# Antibody design against twitching motility protein PilT

Target sequence: MGIDTNVLLRMVLNDDAEQRVKALAFGEGLSAGAPGFVSLIVLVEFSWSLISRYRLPKEQMQAAIQRLLKIKTLLFEDFDAIVVALERSNSPQVDFADALIAEHNRNLGCSHTVTFDQRAAKSIASMELLA

Starting antibody Fv, numbered sequentially along each chain: VH: QVQLVQSGAEVKKPGASVKVSCKASGYTFTSSDINWVRQATGQGLEWMGWMNPKDGSTGYAQKFQGRVTMTRNTSISTAYMELSSLRSEDTAVYYCAREPPPFNILSPDDLIVWGQGTTVTVSS VL: QSVLTQPPSVSAAPGQKVTISCSGSSSNIGALFVYWYQQLPGTAPKLLIYSNKKRPSGIPDRFSGSKSGTSATLGITGLQTGDEADYYCGTWDTSVPHADVFGGGTKLTVL

A model of the two together, with the target as the first chain:
Amino acid sequence: MGIDTNVLLRMVLNDDAEQRVKALAFGEGLSAGAPGFVSLIVLVEFSWSLISRYRLPKEQMQAAIQRLLKIKTLLFEDFDAIVVALERSNSPQVDFADALIAEHNRNLGCSHTVTFDQRAAKSIASMELLA
Amino acid sequence: QVQLVQSGAEVKKPGASVKVSCKASGYTFTSSDINWVRQATGQGLEWMGWMNPKDGSTGYAQKFQGRVTMTRNTSISTAYMELSSLRSEDTAVYYCAREPPPFNILSPDDLIVWGQGTTVTVSS
Amino acid sequence: QSVLTQPPSVSAAPGQKVTISCSGSSSNIGALFVYWYQQLPGTAPKLLIYSNKKRPSGIPDRFSGSKSGTSATLGITGLQTGDEADYYCGTWDTSVPHADVFGGGTKLTVL
Repeated sequence: MGIDTNVLLRMVLNDDAEQRVKALAFGEGLSAGAPGFVSLIVLVEFSWSLISRYRLPKEQMQAAIQRLLKIKTLLFEDFDAIVVALERSNSPQVDFADALIAEHNRNLGCSHTVTFDQRAAKSIASMELLA
Repeated sequence: QVQLVQSGAEVKKPGASVKVSCKASGYTFTSSDINWVRQATGQGLEWMGWMNPKDGSTGYAQKFQGRVTMTRNTSISTAYMELSSLRSEDTAVYYCAREPPPFNILSPDDLIVWGQGTTVTVSS
Repeated sequence: QSVLTQPPSVSAAPGQKVTISCSGSSSNIGALFVYWYQQLPGTAPKLLIYSNKKRPSGIPDRFSGSKSGTSATLGITGLQTGDEADYYCGTWDTSVPHADVFGGGTKLTVL
């Protein structure tokens, strides 16, 4: 089963108590034979929502992702890229989503990722500024 | 108050089995995995495995695969760890520990909780 | 071949500061949050630090945690004789599915 961003947000936040109860019950209903799937699109939107919309510290966003990764009934698109992105985002200059984009592209065989974002190009070795 | 209360000390002979219980209170028992960890005298912590109380699924450390069985009785909120074919090297304190609930990710209750430990002595 | 490596012992006088290191890899400490446990003689481990540097309620601020690269550090200032205990770092390791890993432990002696 695919999991949308808003379902993951209800598992973390107390902004909608009714939907939170349903989201937690859904999660508890997953199994090894009927796992949940989290795509990278969802994970990027989730991380951005926590930081930009809900104003959580980066460390709390990282904690949420780490906890999701440990859930035995969830499968993730490009699990290894998520792990690398978590590690690289420990640097204050590195945004989690940028690190994930770059590492996912590397895993797909790209030599580098081009960007207009000067901070990303400076902080992420496989990102290059498009001049 | 999340609390894990374990069964009392046991003395066993080599080749026997031991079953340690861990009664949980103060939370929804089926919402979190229970881990079992042991510690021989003067030694470090050794992770043995996890058990999901909702469906009874388990994952065991390779060292214990084939000798350990982790179960539960949800009606009395109790987890069990049974270790068979005991040897003197299995003499240790055995702990249960509750992981934070997986889908309640940033709750203030997001901390591991340990039982008090159960001493198992294996001697001839 | 412990996944997480700690010094076997450290010592210092009352009132002084000590640090305890914990070395791991990109598949554990590098990507994931570190926990620290205090284990007083004859007792169960007690959570001292979680999420690299956060203290549970009731843990004094003279206990601190930090992480850099693939290493974590527990700091203890204002040492008291009651701090004499074994200290363990812990986390999980993504290269071994759903396994928790611990350091070998560090014995703190307060002289």

All structures and binding outcomes here are predicted from modeled complexes, not measured.

## Design 1

Q: Heavy-chain S31 grazes target E28, while heavy-chain I105, in CDR-H3, rests against target V12, A64, R67 and L68. Is the S31→N, I105→D variant better, worse or tied?

A: Worse, by prediction, so the starting antibody remains the template. N31 still grazes E28. D105 gains a backbone hydrogen bond to R67 but loses the packing, and neighboring loop contacts disappear. A charge probably suits this greasy patch poorly, though neither replacement is isolated.

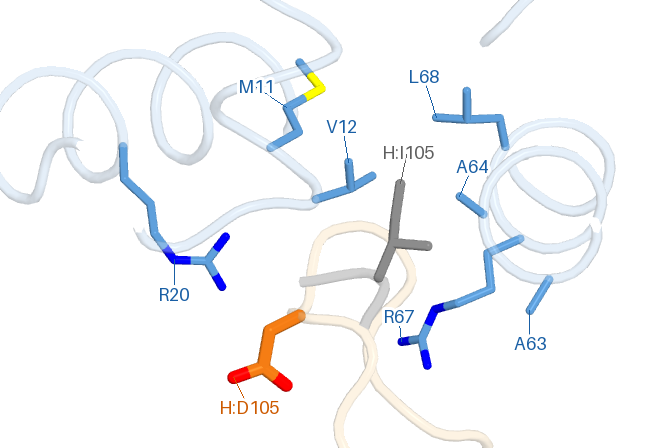
Heavy-chain I105→D, old side chain gray and new orange, with target residues including V12, A64, R67 and L68 in blue. Dashes in these pictures mark polar contacts in a single prediction; the description keeps to bonds found in a majority of the models.

## Design 2

Q: In CDR-H3, heavy-chain F103 nestles among target M11, G27, L30, I71 and L74, and heavy-chain L106 meets target V12 and A64. Do F103→W and L106→G improve recognition?

A: Yes, predicted recognition improves, and both enter the template. W103 keeps the old contacts, adds target E28 and hydrogen-bonds to the G27 backbone, while G106 makes little contact. The larger ring may fill the site better, or glycine may ease the loop's fit.

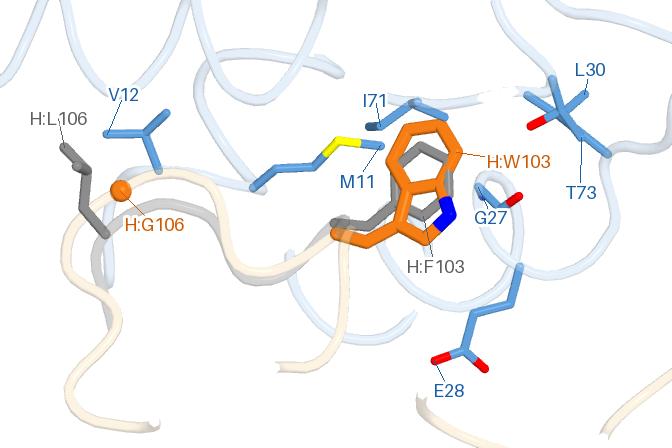
Heavy-chain F103→W and L106→G with target M11, V12, G27, L30 and I71.

## Design 3

Q: Light-chain G30, in CDR-L1, hydrogen-bonds through its backbone to target N90. Would G30→N compromise the antibody's hold?

A: Yes, the modeled hold suffers greatly. N30 keeps that bond and adds one to target E87, which loses its bond to light-chain S26. The loop may need glycine's small size or backbone freedom.

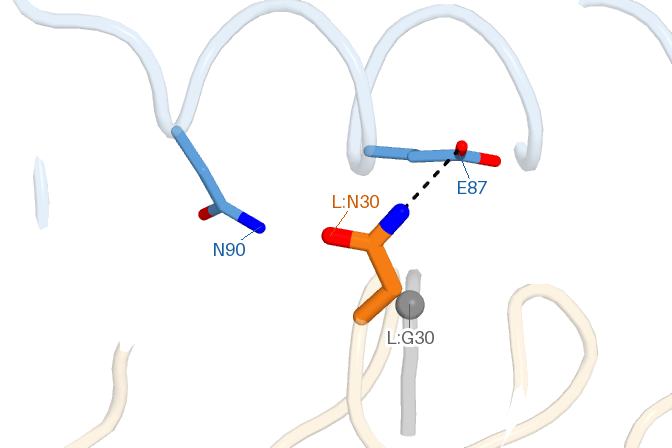
Light-chain G30→N with target E87 and N90.

## Design 4

Q: Light-chain L32 lies against target Q66. Light-chain H98, in CDR-L3, touches target K72 and hydrogen-bonds to the K70 backbone. How does L32→Y with H98→D rate: better, worse or tied?

A: Far worse in the prediction. The complex cannot be modeled reliably, so no contacts explain the loss.

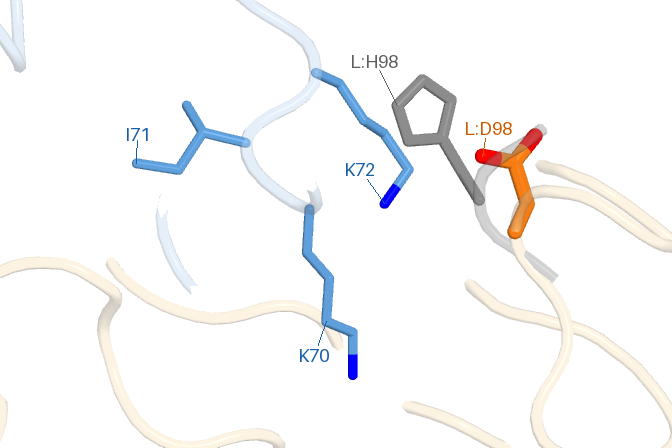
Light-chain H98→D with target K70, I71 and K72.

## Design 5

Q: Light-chain S26 hydrogen-bonds to target E87, and the light-chain G30 backbone to target N90. Do S26→H and G30→S improve recognition?

A: No, computed recognition worsens. Both bonds persist, S30 also bonds to E87, and further contacts appear elsewhere. These gains do not explain the decline, but losing glycine again might.

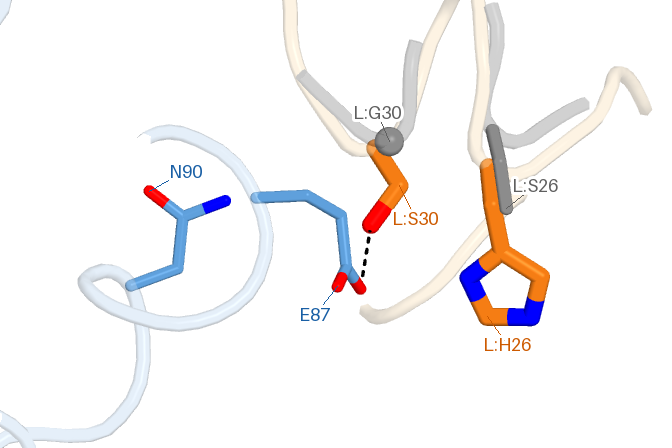
Light-chain S26→H and G30→S with target E87 and N90.

## Design 6

Q: Heavy-chain G106 only brushes target M11, V12 and R67, while light-chain H98 engages target K70 and K72. Would G106→L and H98→Y loosen the hold?

A: Yes, a looser hold is expected. L106 regains V12, but heavy-chain I105 loses target M11. Y98 leans on both lysines without the hydrogen bond to K70's backbone. Either change could be responsible.

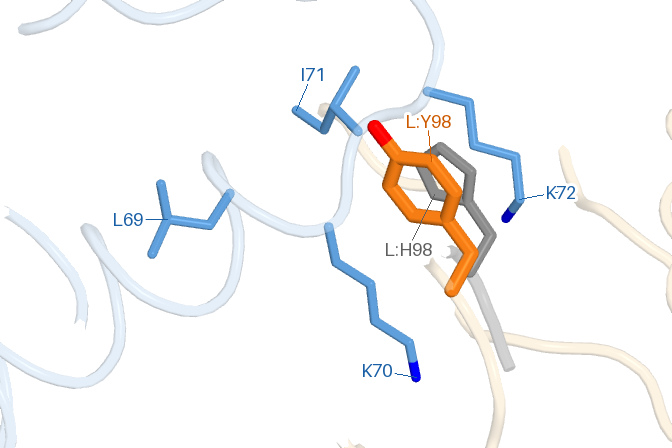
Light-chain H98→Y with target L69, K70, I71 and K72.

## Design 7

Q: Heavy-chain I105 contacts target M11, V12, A64, R67 and L68, and light-chain G30 bonds to target N90. Is I105→V with G30→I better, worse or tied?

A: The prediction is far worse, with no dependable placement of the antibody. Valine may underfill its site, and branched isoleucine may strain CDR-L1.

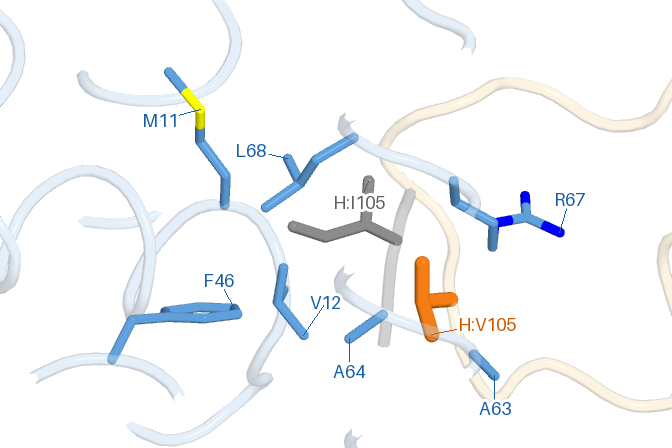
Heavy-chain I105→V with target M11, V12, A64, R67 and L68.

## Design 8

Q: Light-chain G30 bonds to target N90, and light-chain D100, in CDR-L3, forms a salt bridge with target K70. Do G30→Y and D100→W improve recognition?

A: No, predicted recognition falls sharply, and the binding geometry is uncertain. Tryptophan cannot form the salt bridge and tyrosine adds bulk in place of glycine, so both could contribute.

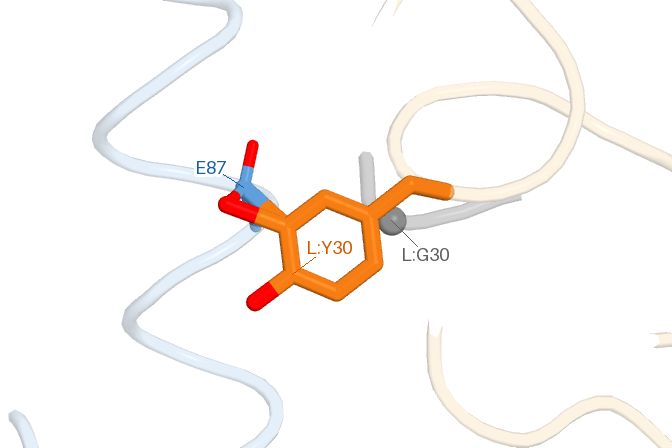
Light-chain G30→Y with target E87.

## Design 9

Q: Light-chain F33, in CDR-L1, lies across target E59, Q62, A63 and Q66, with a backbone hydrogen bond to Q66. Would F33→D compromise the hold?

A: Unlikely; the modeled hold tightens, and D33 joins the template. It concentrates on Q66, keeping the backbone bond and adding one from its side chain. This largely polar stretch of helix may prefer a hydrogen-bonding partner to a phenyl ring.

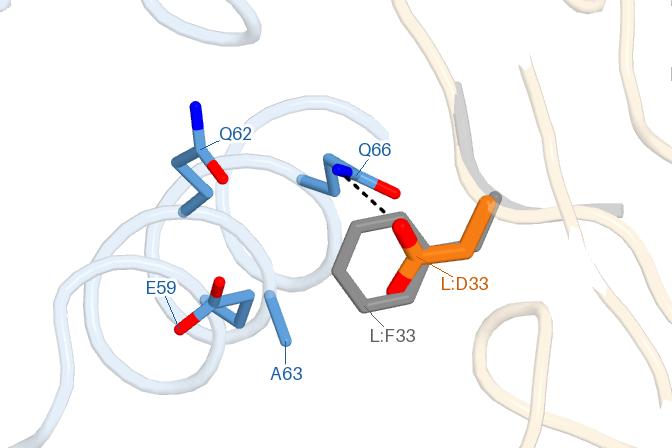
Light-chain F33→D with target E59, Q62, A63 and Q66.

## Design 10

Q: Heavy-chain N104 hydrogen-bonds to target R20, and heavy-chain I105 sits against target V12, A64 and R67. Which tag fits N104→R with I105→V: better, worse or tie?

A: Worse, as computed. R104 trades R20 for a salt bridge to target E28 and a backbone bond to R67, while V105 scarcely reaches the surface. The lost contacts may outweigh the new charge pair.

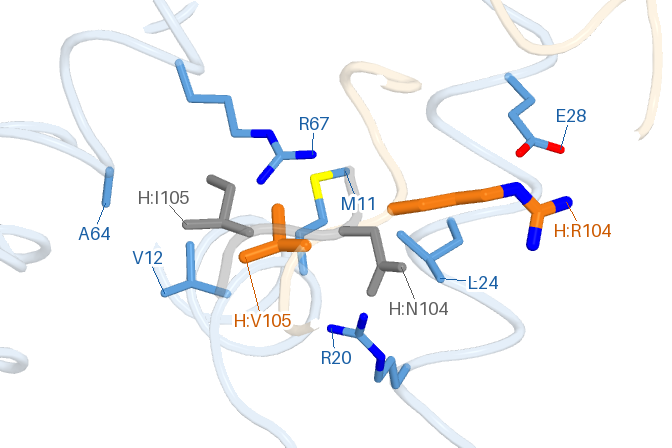
Heavy-chain N104→R and I105→V with target V12, R20, E28 and R67.

## Design 11

Q: Light-chain H98 rests on target K70 and K72 and bonds to the K70 backbone. Does H98→Y alone improve recognition?

A: No; predicted recognition is about the same, and the template keeps histidine. Y98 retains the packing without the hydrogen bond, which therefore seems dispensable. This points to heavy-chain G106→L as the liability in design 6, although the template has since changed.

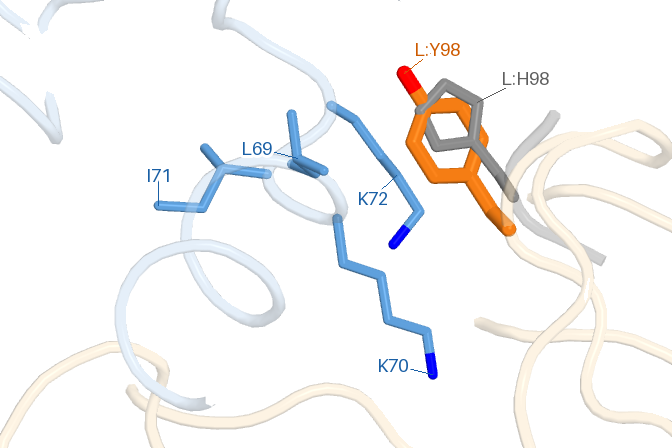
Light-chain H98→Y beside target L69, K70, I71 and K72.

## Design 12

Q: Light-chain S26 and G30 hydrogen-bond to target E87 and N90, respectively. Would S26→K and G30→F weaken the hold?

A: Yes, the expected hold is much weaker, and no trustworthy arrangement emerges. Lysine could in principle pair with E87, so the earlier results cast more suspicion on replacing glycine.

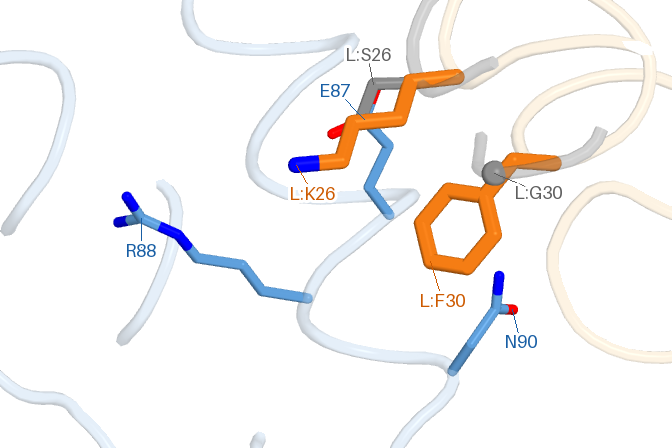
Light-chain S26→K and G30→F with target E87, R88 and N90.

## Design 13

Q: The heavy-chain P101 backbone bonds to target R67, and heavy-chain W103 contacts target M11, L24, G27, I71 and L74. Is P101→Q with W103→N better, worse or tied?

A: Worse in the model. Q101 only skims R67. N103 gains a backbone bond to target R20 but retains packing only with L24. Emptying the hydrophobic site is a plausible cost, as is losing proline's rigidity.

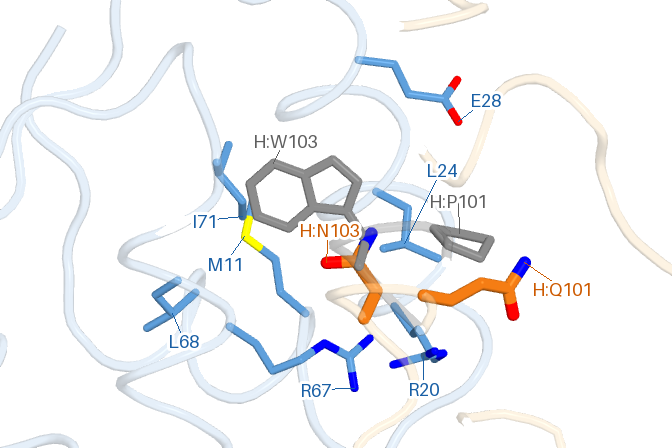
Heavy-chain P101→Q and W103→N with target M11, R20, L24, R67 and I71.

## Design 14

Q: Light-chain L32 touches target Q66, and light-chain H98 meets target K70 and K72. Do L32→Y and H98→E improve recognition?

A: No, computed recognition is far poorer, with no reliable structure to inspect. As in design 4, tyrosine at 32 accompanies an acid at 98, so their effects cannot be separated.

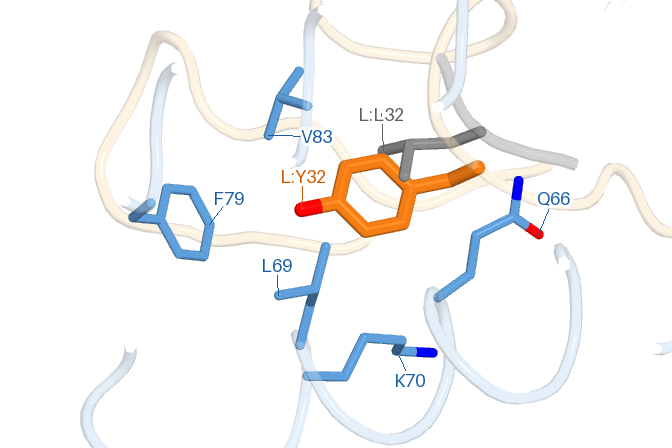
Light-chain L32→Y with target Q66, L69, K70, F79 and V83.

## Design 15

Q: Light-chain S26 hydrogen-bonds to target E87, and light-chain D33 to target Q66. Would S26→H and D33→H compromise the hold?

A: Unlikely; the predicted hold stays about level, and the template is unchanged. H26 keeps the E87 bond. H33 lies against target E59, A63 and Q66 and hydrogen-bonds to Q62, suggesting that polarity matters more here than negative charge.

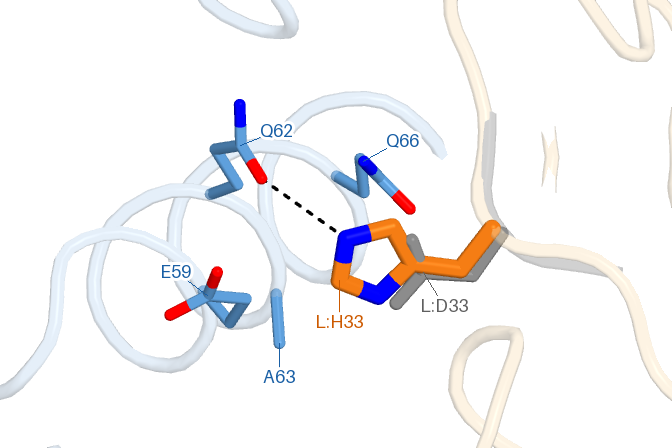
Light-chain D33→H with target E59, Q62, A63 and Q66.

## Design 16

Q: In CDR-H3, heavy-chain E99 forms a salt bridge with target K70, and heavy-chain P102 touches target I71. How does E99→D with P102→R rate: better, worse or tied?

A: Better, by prediction, and both enter the template. The shorter D99 still reaches K70, while R102 exchanges I71 packing for a salt bridge with target E28. That new pairing may supply the gain, though neither replacement is tested alone.

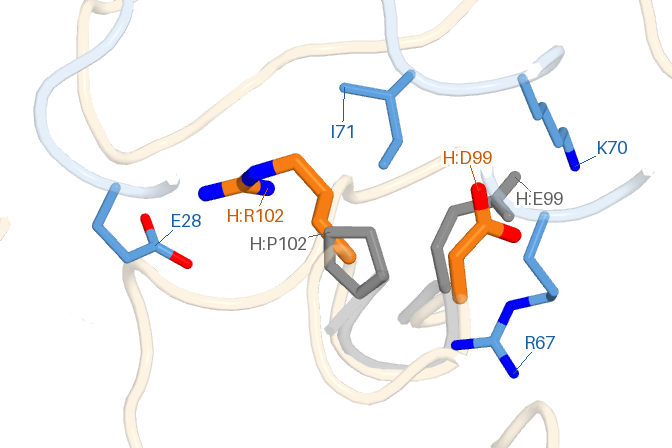
Heavy-chain E99→D and P102→R with target E28, R67, K70 and I71.

## Design 17

Q: Light-chain T94, in CDR-L3, sits against target F79 and V83. Does T94→L improve recognition?

A: No, modeled recognition drops steeply. L94 touches the same residues, so the contacts offer no explanation. Threonine's smaller size or hydroxyl may matter to the loop.

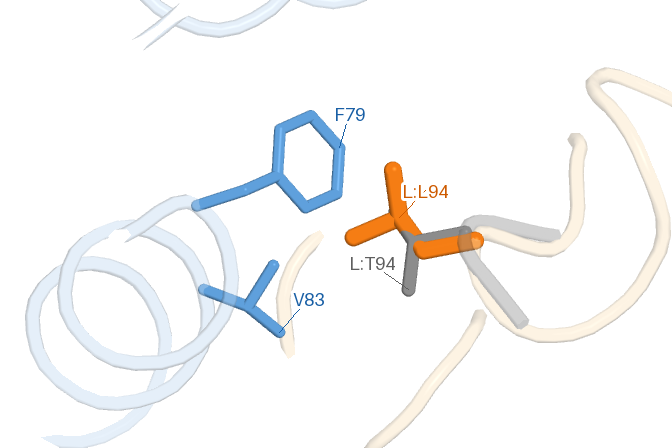
Light-chain T94→L with target F79 and V83.

## What PilT wants from a binder

The best is design 16, predicted to be far better than the start, with a confidently modeled interface. It carries heavy-chain E99→D, P102→R, F103→W and L106→G, plus light-chain F33→D.

Final sequence: VH: QVQLVQSGAEVKKPGASVKVSCKASGYTFTSSDINWVRQATGQGLEWMGWMNPKDGSTGYAQKFQGRVTMTRNTSISTAYMELSSLRSEDTAVYYCARDPPRWNIGSPDDLIVWGQGTTVTVSS VL: QSVLTQPPSVSAAPGQKVTISCSGSSSNIGALDVYWYQQLPGTAPKLLIYSNKKRPSGIPDRFSGSKSGTSATLGITGLQTGDEADYYCGTWDTSVPHADVFGGGTKLTVL

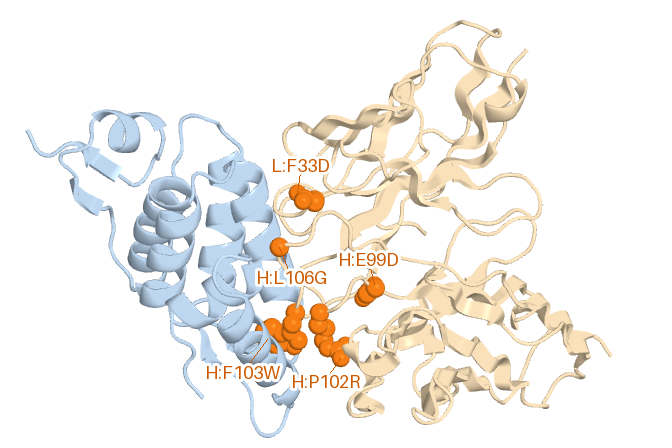
The final complex, with the target pale blue, the antibody pale orange and side chains that differ from the start as orange spheres.

The predictions favor a hydrophobic center in CDR-H3: a large aromatic at heavy-chain 103 against target M11, L30, I71 and L74, and isoleucine at heavy-chain 105 against target V12 and L68. Heavy-chain P101 and N104 add hydrogen bonds, and glycine appears preferable to leucine at 106.

Around that center, they favor complementary charges. Heavy-chain D99 and light-chain D100 pair with target K70, heavy-chain D33 with target K72, heavy-chain R102 with target E28, and light-chain K53 with target E59. On the light chain, they also favor glycine at 30, a polar hydrogen-bonding residue at 33, threonine at 94, and histidine or tyrosine at 98.

They disfavor every tested replacement of light-chain G30, as well as leucine at light-chain 94. On the evidence of paired replacements only, they also discourage shrinking heavy-chain 103 or 105, charging heavy-chain 105, and combining light-chain Y32 with an acid at 98.